An acidic protein surface broken by hydrophobic patches poses a mixed chemical problem. A binder has to cover the nonpolar side chains while leaving the nearby carboxylates with either water or a polar partner. The site in this case, on a bacterial universal stress protein, spread across strands, helices and loops, and the binder was a nanobody. All structures here were computed, and each reported shift in binding reflects how a structure prediction model rated that variant's interface, not a measurement.

Target sequence: MLKKEIKHILAPVDESSRSHRVVERAIEMAETFQAKLILLHVRQKVPDILGEPYYQKVLNQYMEKAEMITAPLKKLIEESGVAHEVLILEGDPAEAIIDAAGDEKCDLIVMGTRGLTNFQGMALGSVSHKVIHVMDLMILLVP

Starting nanobody: DVQLQASGGGSVQAGGSLRLSCVASQNISRSYDLGWYRQVPGSQRERVALILSGYPQYAGSVEGRFTISRDNAKNSIYLQMNNLKPEDSAVYYCRALGLGGYWGQGTQVTVSS

Here is the predicted structure of the unmutated complex.
């Protein structure tokens, strides 16, 4: 809440249809503040119990999926001319978002909401809820 | 709990190369996410390279010049730094991601013009 300048914006995205809207709003904010946009995707970890070659095969599939999710979103950002990077992390989404916001010195997070969509109730998914309660920075929620 | 020790820094002329090593005190299996960071005195620490289950990613400022790699048999990761520039001068740290807090001792890299 106490930031006076927005230089770095974090946009966490997943494979949901809402990620396009999240990125559009993040681009608008990055343009407004002339800020760098960091597109973040958090993929699942491959279970350690898997032996080779199955561990590597599953890892390749998860990385291919992460690329499929992020590539079209990266293209939108490229077309806008906004300075940006793509960051793919793995593990728990809320923890990864919190860690990335700190490590990348982010001033604003633009992220989607989760919950009841067709009954007009407001609901935050567990990821958004945790991020809001632990982060001391501005968060823009995109329905 | 996992202790990581960076080494291999030194002084080099611009355009030169160095290879940094990071050795873990215990098994850092293929599922651990590891990275290199650097810090210039008076500045905040910045990400240089990550390796997530064998998949490398780089900061834009080092892409094409630096290569991160992992040797699980030696519980080590490496950072090969080529075409070094004076702006690469910093203390370099390695870290397991998600473990918070502990950065350990870094290794100094000094690039003279």
């Amino acid at each position: 809440m106490l930031k006076k300048e927005i230089k770095h914006i974090l946009a966490p995205v997943d494979e949901s249809s809402r990620s396009h809207r999240v990125v559009e709003r993040a681009i608008e904010m990055a343009e407004t503040f002339q800020a760098k946009l960091i597109l973040l995707h958090v993929r699942q970890k491959v279970p350690d119990i898997l032996g080779e070659p199955y561990y590597q095969k599953v890892l390749n599939q998860y990385m291919e999926k992460a690329e499929m999710i992020t590539a079209p979103l990266k293209k939108l950002i490229e077309e806008s001319g906004v300075a940006h990077e793509v960051l793919i992390l793995e593990g728990d989404p809320a923890e990864a978002i919190i860690d990335a916001a700190g490590d990348e010195k982010c001033d604003l997070i633009v992220m989607g909401t989760r919950g009841l969509t067709n009954f007009q109730g407001m609901a935050l998914g567990s990821v958004s809820h945790k991020v809001i309660h632990v982060m001391d920075l501005m968060i823009l929620l995109v329905p | 709990d996992v202790q990581l020790q960076a080494s291999g820094g030194g002084s080099v002329q611009a355009g030169g190369s160095l290879r940094l090593s990071c050795v873990a005190s215990q098994n850092i299996s293929r599922s651990y996410d590891l990275g290199w960071y650097r810090q210039v005195p008076g500045s905040q620490r910045e990400r240089v390279a990550l390796i997530l289950s064998g998949y490398p990613q780089y900061a834009g400022s080092v892409e094409g010049r630096f290569t991160i790699s992992r040797d699980n048999a030696k519980n080590s990761i490496y950072l090969q730094m080529n075409n070094l520039k004076p702006e690469d001068s910093a203390v370099y740290y390695c870290r397991a991601l998600g473990l918070g807090g502990y950065w350990g001792q870094g290794t100094q890299v000094t690039v003279s013009s």

Residues are numbered sequentially along each chain, without an antibody numbering scheme. In the starting model, the nanobody's CDR2 met the target's strands and an adjoining helix. Its L52 rested on target L89, its S53 and Q57 hydrogen-bonded to target E90 and the I88 backbone, respectively, and its Y55 lay against target M63. R30 of CDR1 reached a target loop, while binder R47 formed salt bridges with target E85 and E104, and binder R95 with target D103. This sequence was the first working design, and each step changed the working design and was compared with it.

The first step, S31R in CDR1, was predicted to weaken binding. The serine had hydrogen-bonded to target D48 and, through its backbone, to target K45, whereas the arginine only grazed K45. Neighboring binder R30 also lost its hold on the target's L50 backbone and Y55 ring. Although arginine can pair with aspartate, its length may have been awkward so close to this loop. Serine was kept.

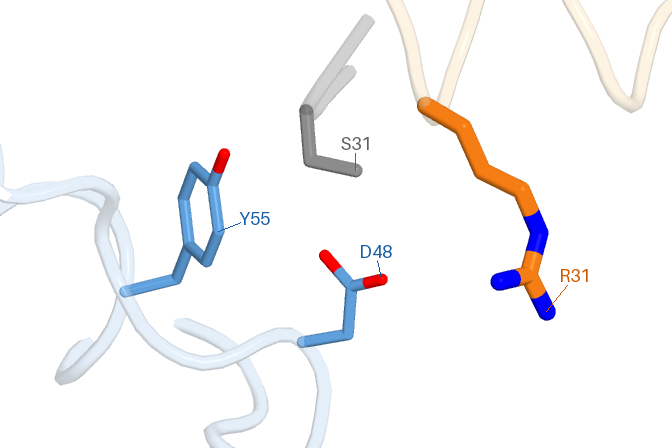
S31R is shown with target D48 and Y55, with the old side chain in gray, the new one in orange and target residues in blue. Only one of the repeated predictions is pictured each time, with dashes for its possible hydrogen bonds; only those that persist from model to model count as bonds in the text.

L99A, in CDR3, was expected to reduce affinity and was set aside. Neither leucine nor alanine made lasting contact with the target. Elsewhere, binder L97 settled against target L89 and D103, but binder S31 lost its hydrogen bond to target D48, and binder R45 approached the similarly charged target K105. The effect was presumably indirect, arising from a small shift in how the nanobody sat.

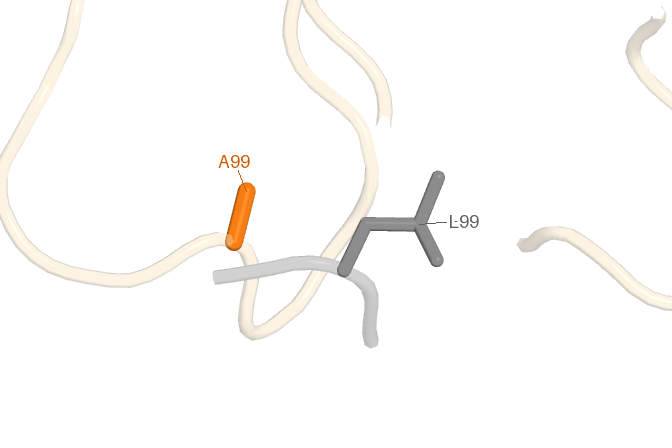
L99A is shown with no target residue near enough to be drawn.

With S29T+S53N+Y55D, the nanobody was predicted to bind much more weakly, and the model could no longer place it reliably. S29 in CDR1 had only brushed target D48, but in CDR2, S53 had bonded to target E90 while touching L59, and Y55 had covered target M63. Aspartate is a poor substitute for an aromatic ring against methionine, and asparagine needs more room than serine. The combined result could not say which change mattered.

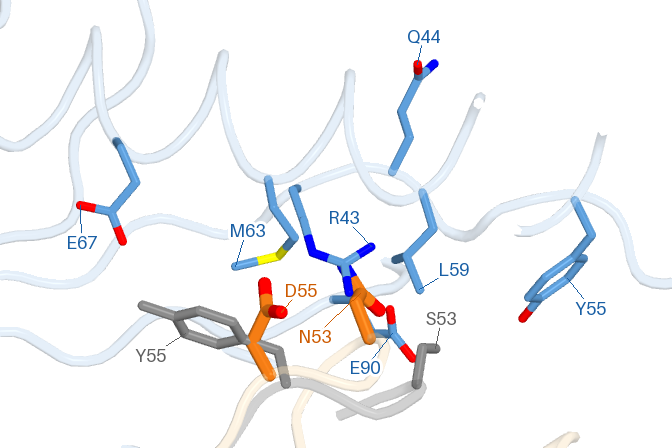
S53N and Y55D, laid onto the earlier design's pose, are shown among target residues including L59, M63, E67 and E90.

S53A alone brought a large predicted loss, leaving the binding orientation uncertain. Alanine fits wherever serine does, but lacks the hydroxyl that had bonded to target E90. The result suggested that this hydrogen bond was an important anchor, perhaps because a carboxylate partly shielded from water needs a donor in return.

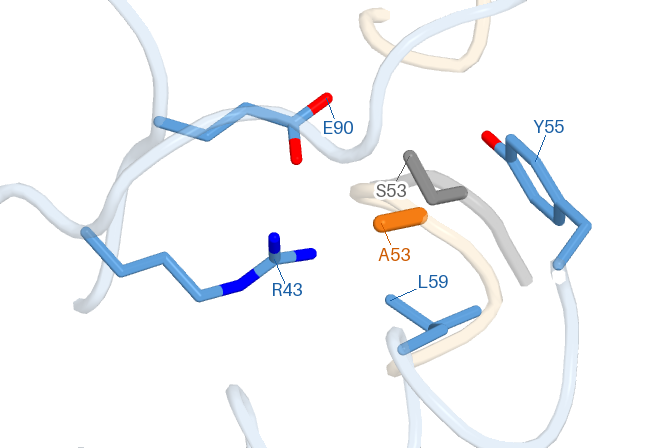
S53A, laid onto the earlier design's pose, is shown with target R43, Y55, L59 and E90.

The next step, D33L+Y55Q+A59K, was expected to reduce affinity sharply and gave no dependable model of the complex. D33 in CDR1 had pressed against the like-charged target E90, and A59 in CDR2 had skimmed target E85. Removing the acid and adding a lysine both made electrostatic sense, but the variant also traded the ring on target M63 for a polar amide. That trade was a plausible cause, though it was not isolated.

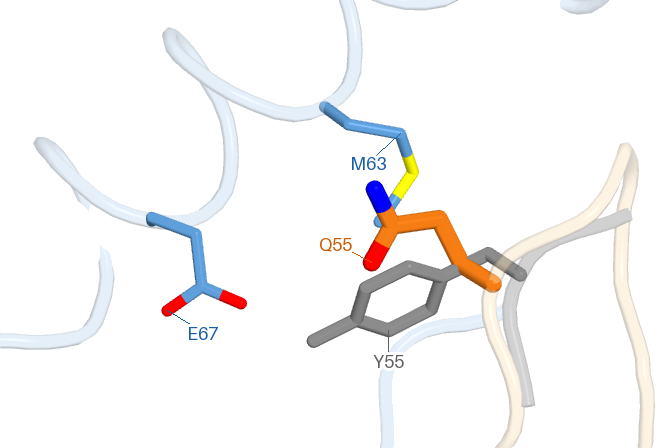
Y55Q, laid onto the earlier design's pose, is shown with target M63 and E67.

S53T was predicted to weaken binding greatly, with no well-defined placement on the target. Threonine retains a hydroxyl that could in principle bond to target E90, but its extra methyl group may have crowded the space beside target L59 or turned the hydroxyl away. Together with the alanine result, this implied that the position needed both a hydrogen-bond donor and a very small side chain.

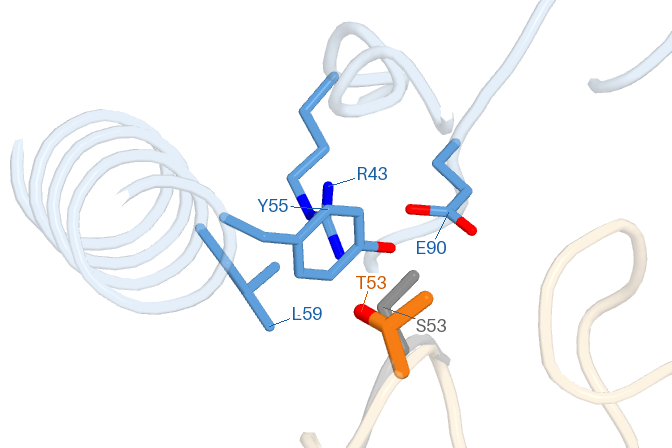
S53T, laid onto the earlier design's pose, is shown with target R43, Y55, L59 and E90.

R30A+L52F+Y55S also carried a large predicted loss, and the arrangement of the complex became doubtful. Binder R30 had bonded to the backbone of target D48 and L50 and leaned on the target's Y55, all beyond an alanine's reach. Phenylalanine added bulk where binder L52 met target L89, and serine removed the ring from target M63. Any of these could have contributed.

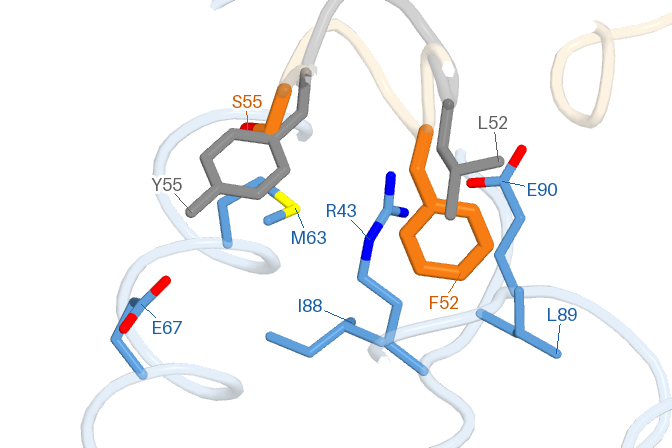
L52F and Y55S, laid onto the earlier design's pose, are shown among target residues including M63, I88, L89 and E90.

For S31N+S53E+Q57F, the prediction was far weaker binding, without a trustworthy orientation. Asparagine enlarged the serine that had bonded to target D48. Glutamate put a negative charge where binder S53 had bonded to target E90, and phenylalanine had no polar group to replace the Q57 amide at the target's I88 backbone. Repulsion and a lost hydrogen bond were both reasonable suspects.

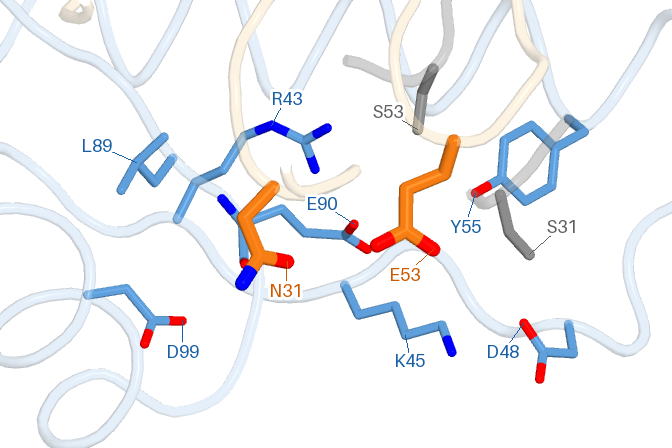
S53E and S31N are shown among target residues including R43, K45, D48 and E90.

L97P, in CDR3, was expected to lower affinity steeply, and the nanobody's position was left unresolved. The leucine had made only glancing contact with target L89, which hardly accounted for the result. Proline restricts the backbone and removes its amide hydrogen, so it may have distorted the loop close to binder R95, the partner of target D103. The starting sequence remained the working design.

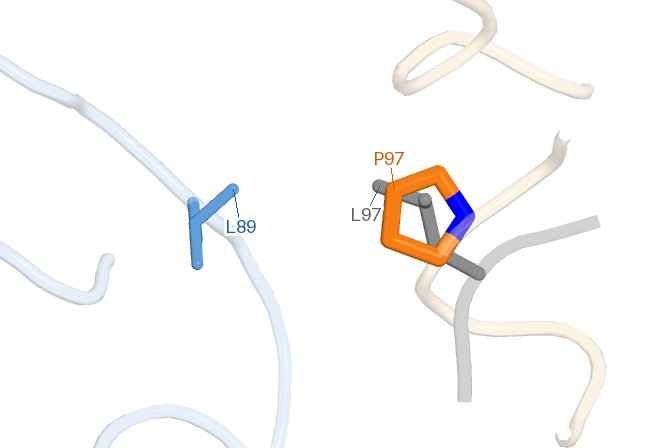
L97P is shown with target L89.

S31G+D33Q+L97K was predicted to strengthen binding. Glycine gave up the serine's hydrogen bonds to target K45 and D48 and only brushed E90. Glutamine removed the negative charge beside target E90 and lightly touched L89, while the lysine had no persistent partner in this model. With no firm new contact at these positions, the likeliest explanation was a better charge match to an acidic surface, although no single change could be credited. All three were carried forward into the working design.

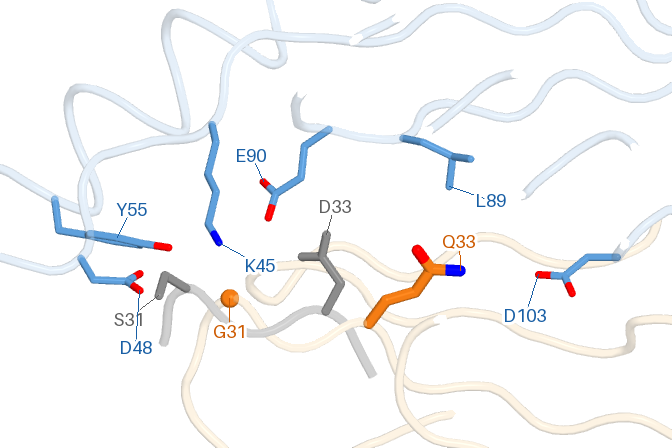
S31G and D33Q are shown among target residues including K45, D48, L89 and E90.

Q57L, made on this new background, gave a large predicted loss and no reliable placement. The CDR2 glutamine had hydrogen-bonded to the backbone of target I88. Leucine might seem suited to a strand bearing valine, leucine and isoleucine, but its side chain cannot satisfy an exposed backbone group, and that bond was probably what mattered.

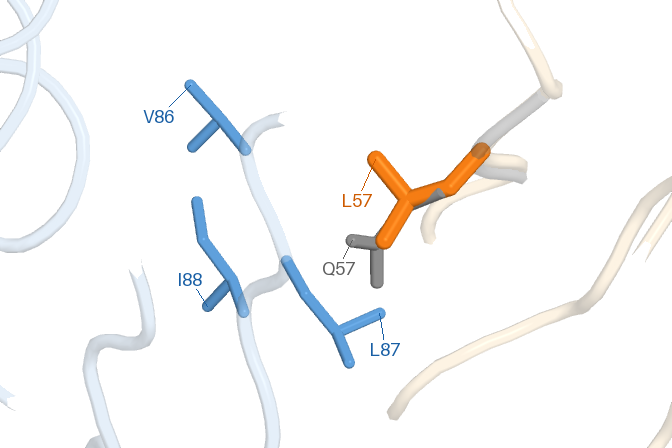
Q57L, laid onto the earlier design's pose, is shown with target V86, L87 and I88.

The Q33S variant was predicted to bind more weakly than the working design. Serine grazed target L89 much as glutamine had, and binder R47 even gained contact with target L87. The contacts did not explain the difference, and glutamine stayed.

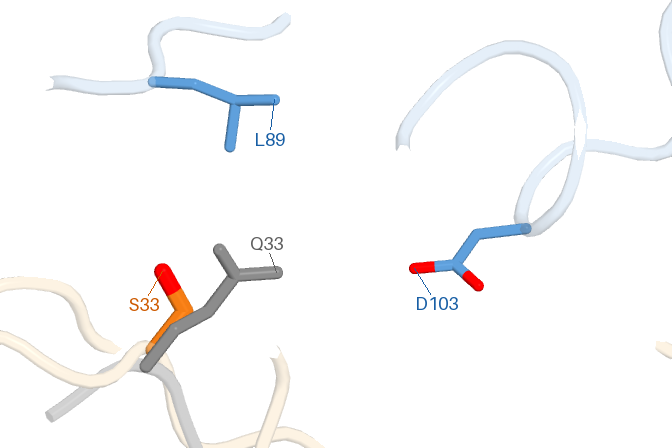
Q33S is shown with target L89 and D103.

Q57N was expected to reduce affinity severely, again leaving the orientation in doubt. Asparagine offers the same amide as glutamine on a chain one methylene shorter, and so may have fallen short of the target's I88 backbone. Read alongside the leucine result, it suggested that both the polar group and its reach counted.

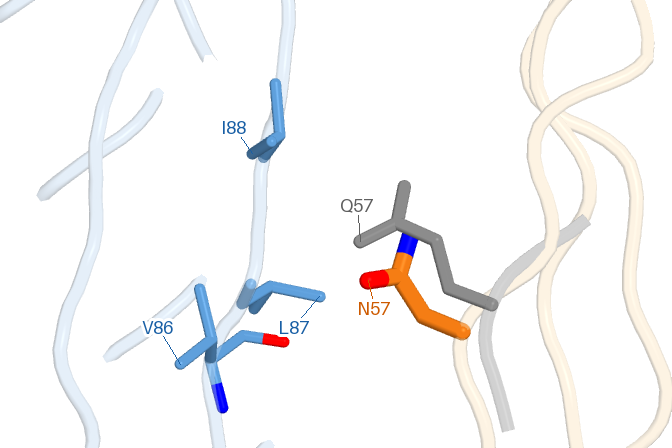
Q57N is shown with target V86, L87 and I88.

G31N+Q33N+L99V produced a predicted loss and was not adopted. Binder N31 gave up the glycine's light touch on target E90, and V99, like the leucine, had no stable partner. Binder N33, however, lay against target L89 and bonded to the E90 backbone, while binder Y32, Y37 and R47 gained contact with target E90, D103 and L87, respectively. Against this, binder R30 lost a salt bridge it had made with target E52 in the working design. That loss may have contributed, and added contacts evidently did not guarantee tighter predicted binding.

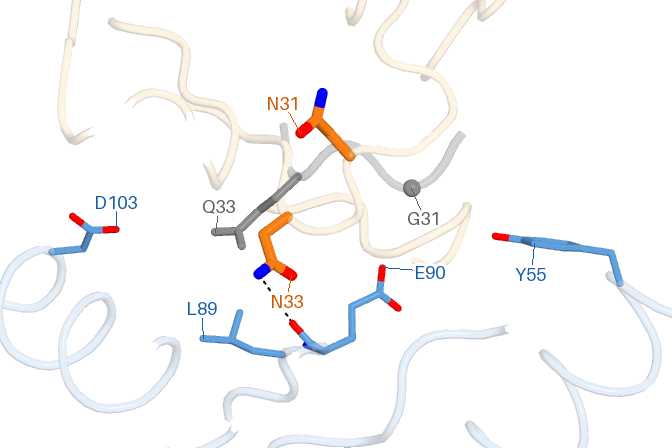
Q33N and G31N are shown with target Y55, L89, E90 and D103.

G101K, in CDR3, was expected to enhance affinity. The glycine had made no sustained contact, whereas the lysine formed a salt bridge with target D103, already the partner of binder R95. A long, flexible, positive side chain seemed well suited to the acidic helix carrying D99, D103 and E104. Because the change was made alone, the predicted gain could be assigned to it, and it joined the working design.

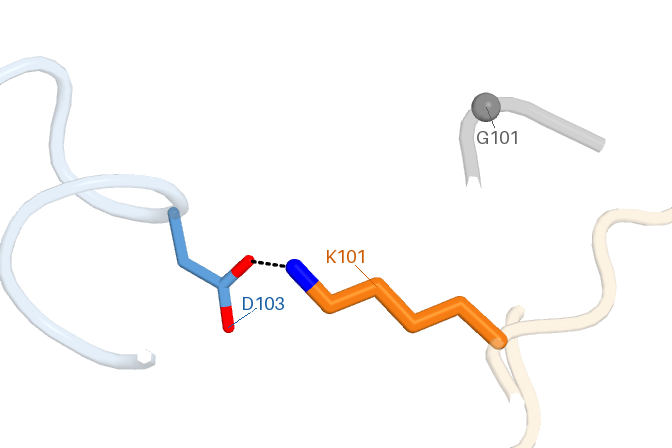
G101K, with the old binder laid onto the new pose, is shown with target D103.

L50Y, in CDR2, was predicted to weaken binding substantially and was discarded. Where the leucine had scarcely reached target L87, tyrosine lay against it and hydrogen-bonded to the I88 backbone. Binder Y55 also gained a bond to target E67, binder K101 paired with target D99, and binder K97 moved from D99 toward D103. The larger ring may have displaced the nanobody, but these mostly favorable-looking contacts did not account for the size of the predicted loss.

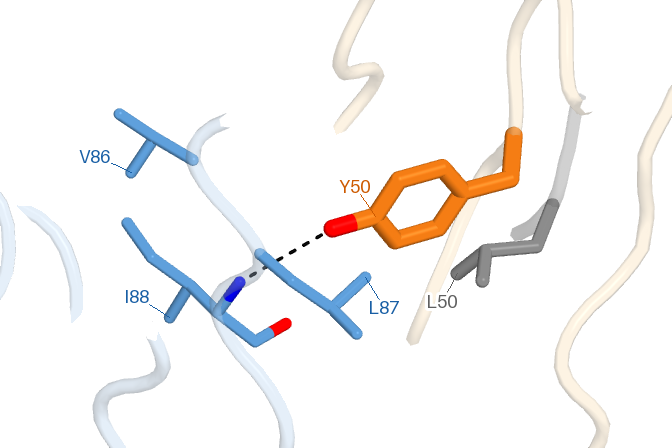
L50Y is shown with target V86, L87 and I88.

The best design overall therefore carried S31G+D33Q+L97K+G101K. It was predicted to bind far more tightly than the starting nanobody, although confidence in its modelled interface was only moderate. In this model, binder K97 had also found a salt bridge, with target D99.

Final nanobody: DVQLQASGGGSVQAGGSLRLSCVASQNISRGYQLGWYRQVPGSQRERVALILSGYPQYAGSVEGRFTISRDNAKNSIYLQMNNLKPEDSAVYYCRAKGLGKYWGQGTQVTVSS

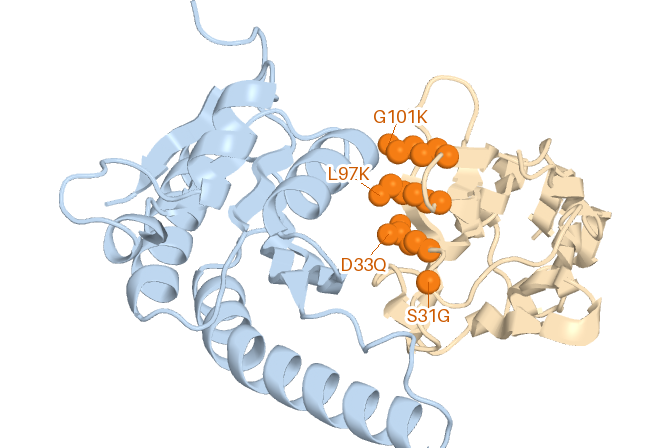
The whole final complex is shown with the target in pale blue, the binder in pale orange and the side chains that differ from the start as orange spheres.

Taken together, the predictions favored a precisely fitted CDR2 flanked by positive charge. The clearest preferences were for serine at binder position 53, small enough to sit by target L59 while bonding to target E90 and Y55, and glutamine at 57, long enough to reach the target's I88 backbone. Binder L52 on target L89, Y55 on target M63 and R30 at the target's L50 loop also carried the interface, though they were changed only in combinations. The target's acids were matched by long basic side chains, with binder R47 at E85 and E104, R95 and K101 at D103, and K97 at D99. Glycine at binder position 31 and neutral glutamine at 33, in place of an acid beside target E90, were favored as a set with K97. The predictions argued against even conservative replacements at binder positions 53 and 57, bulky residues at 31 or 50, proline at 97 and trimming the leucine at 99.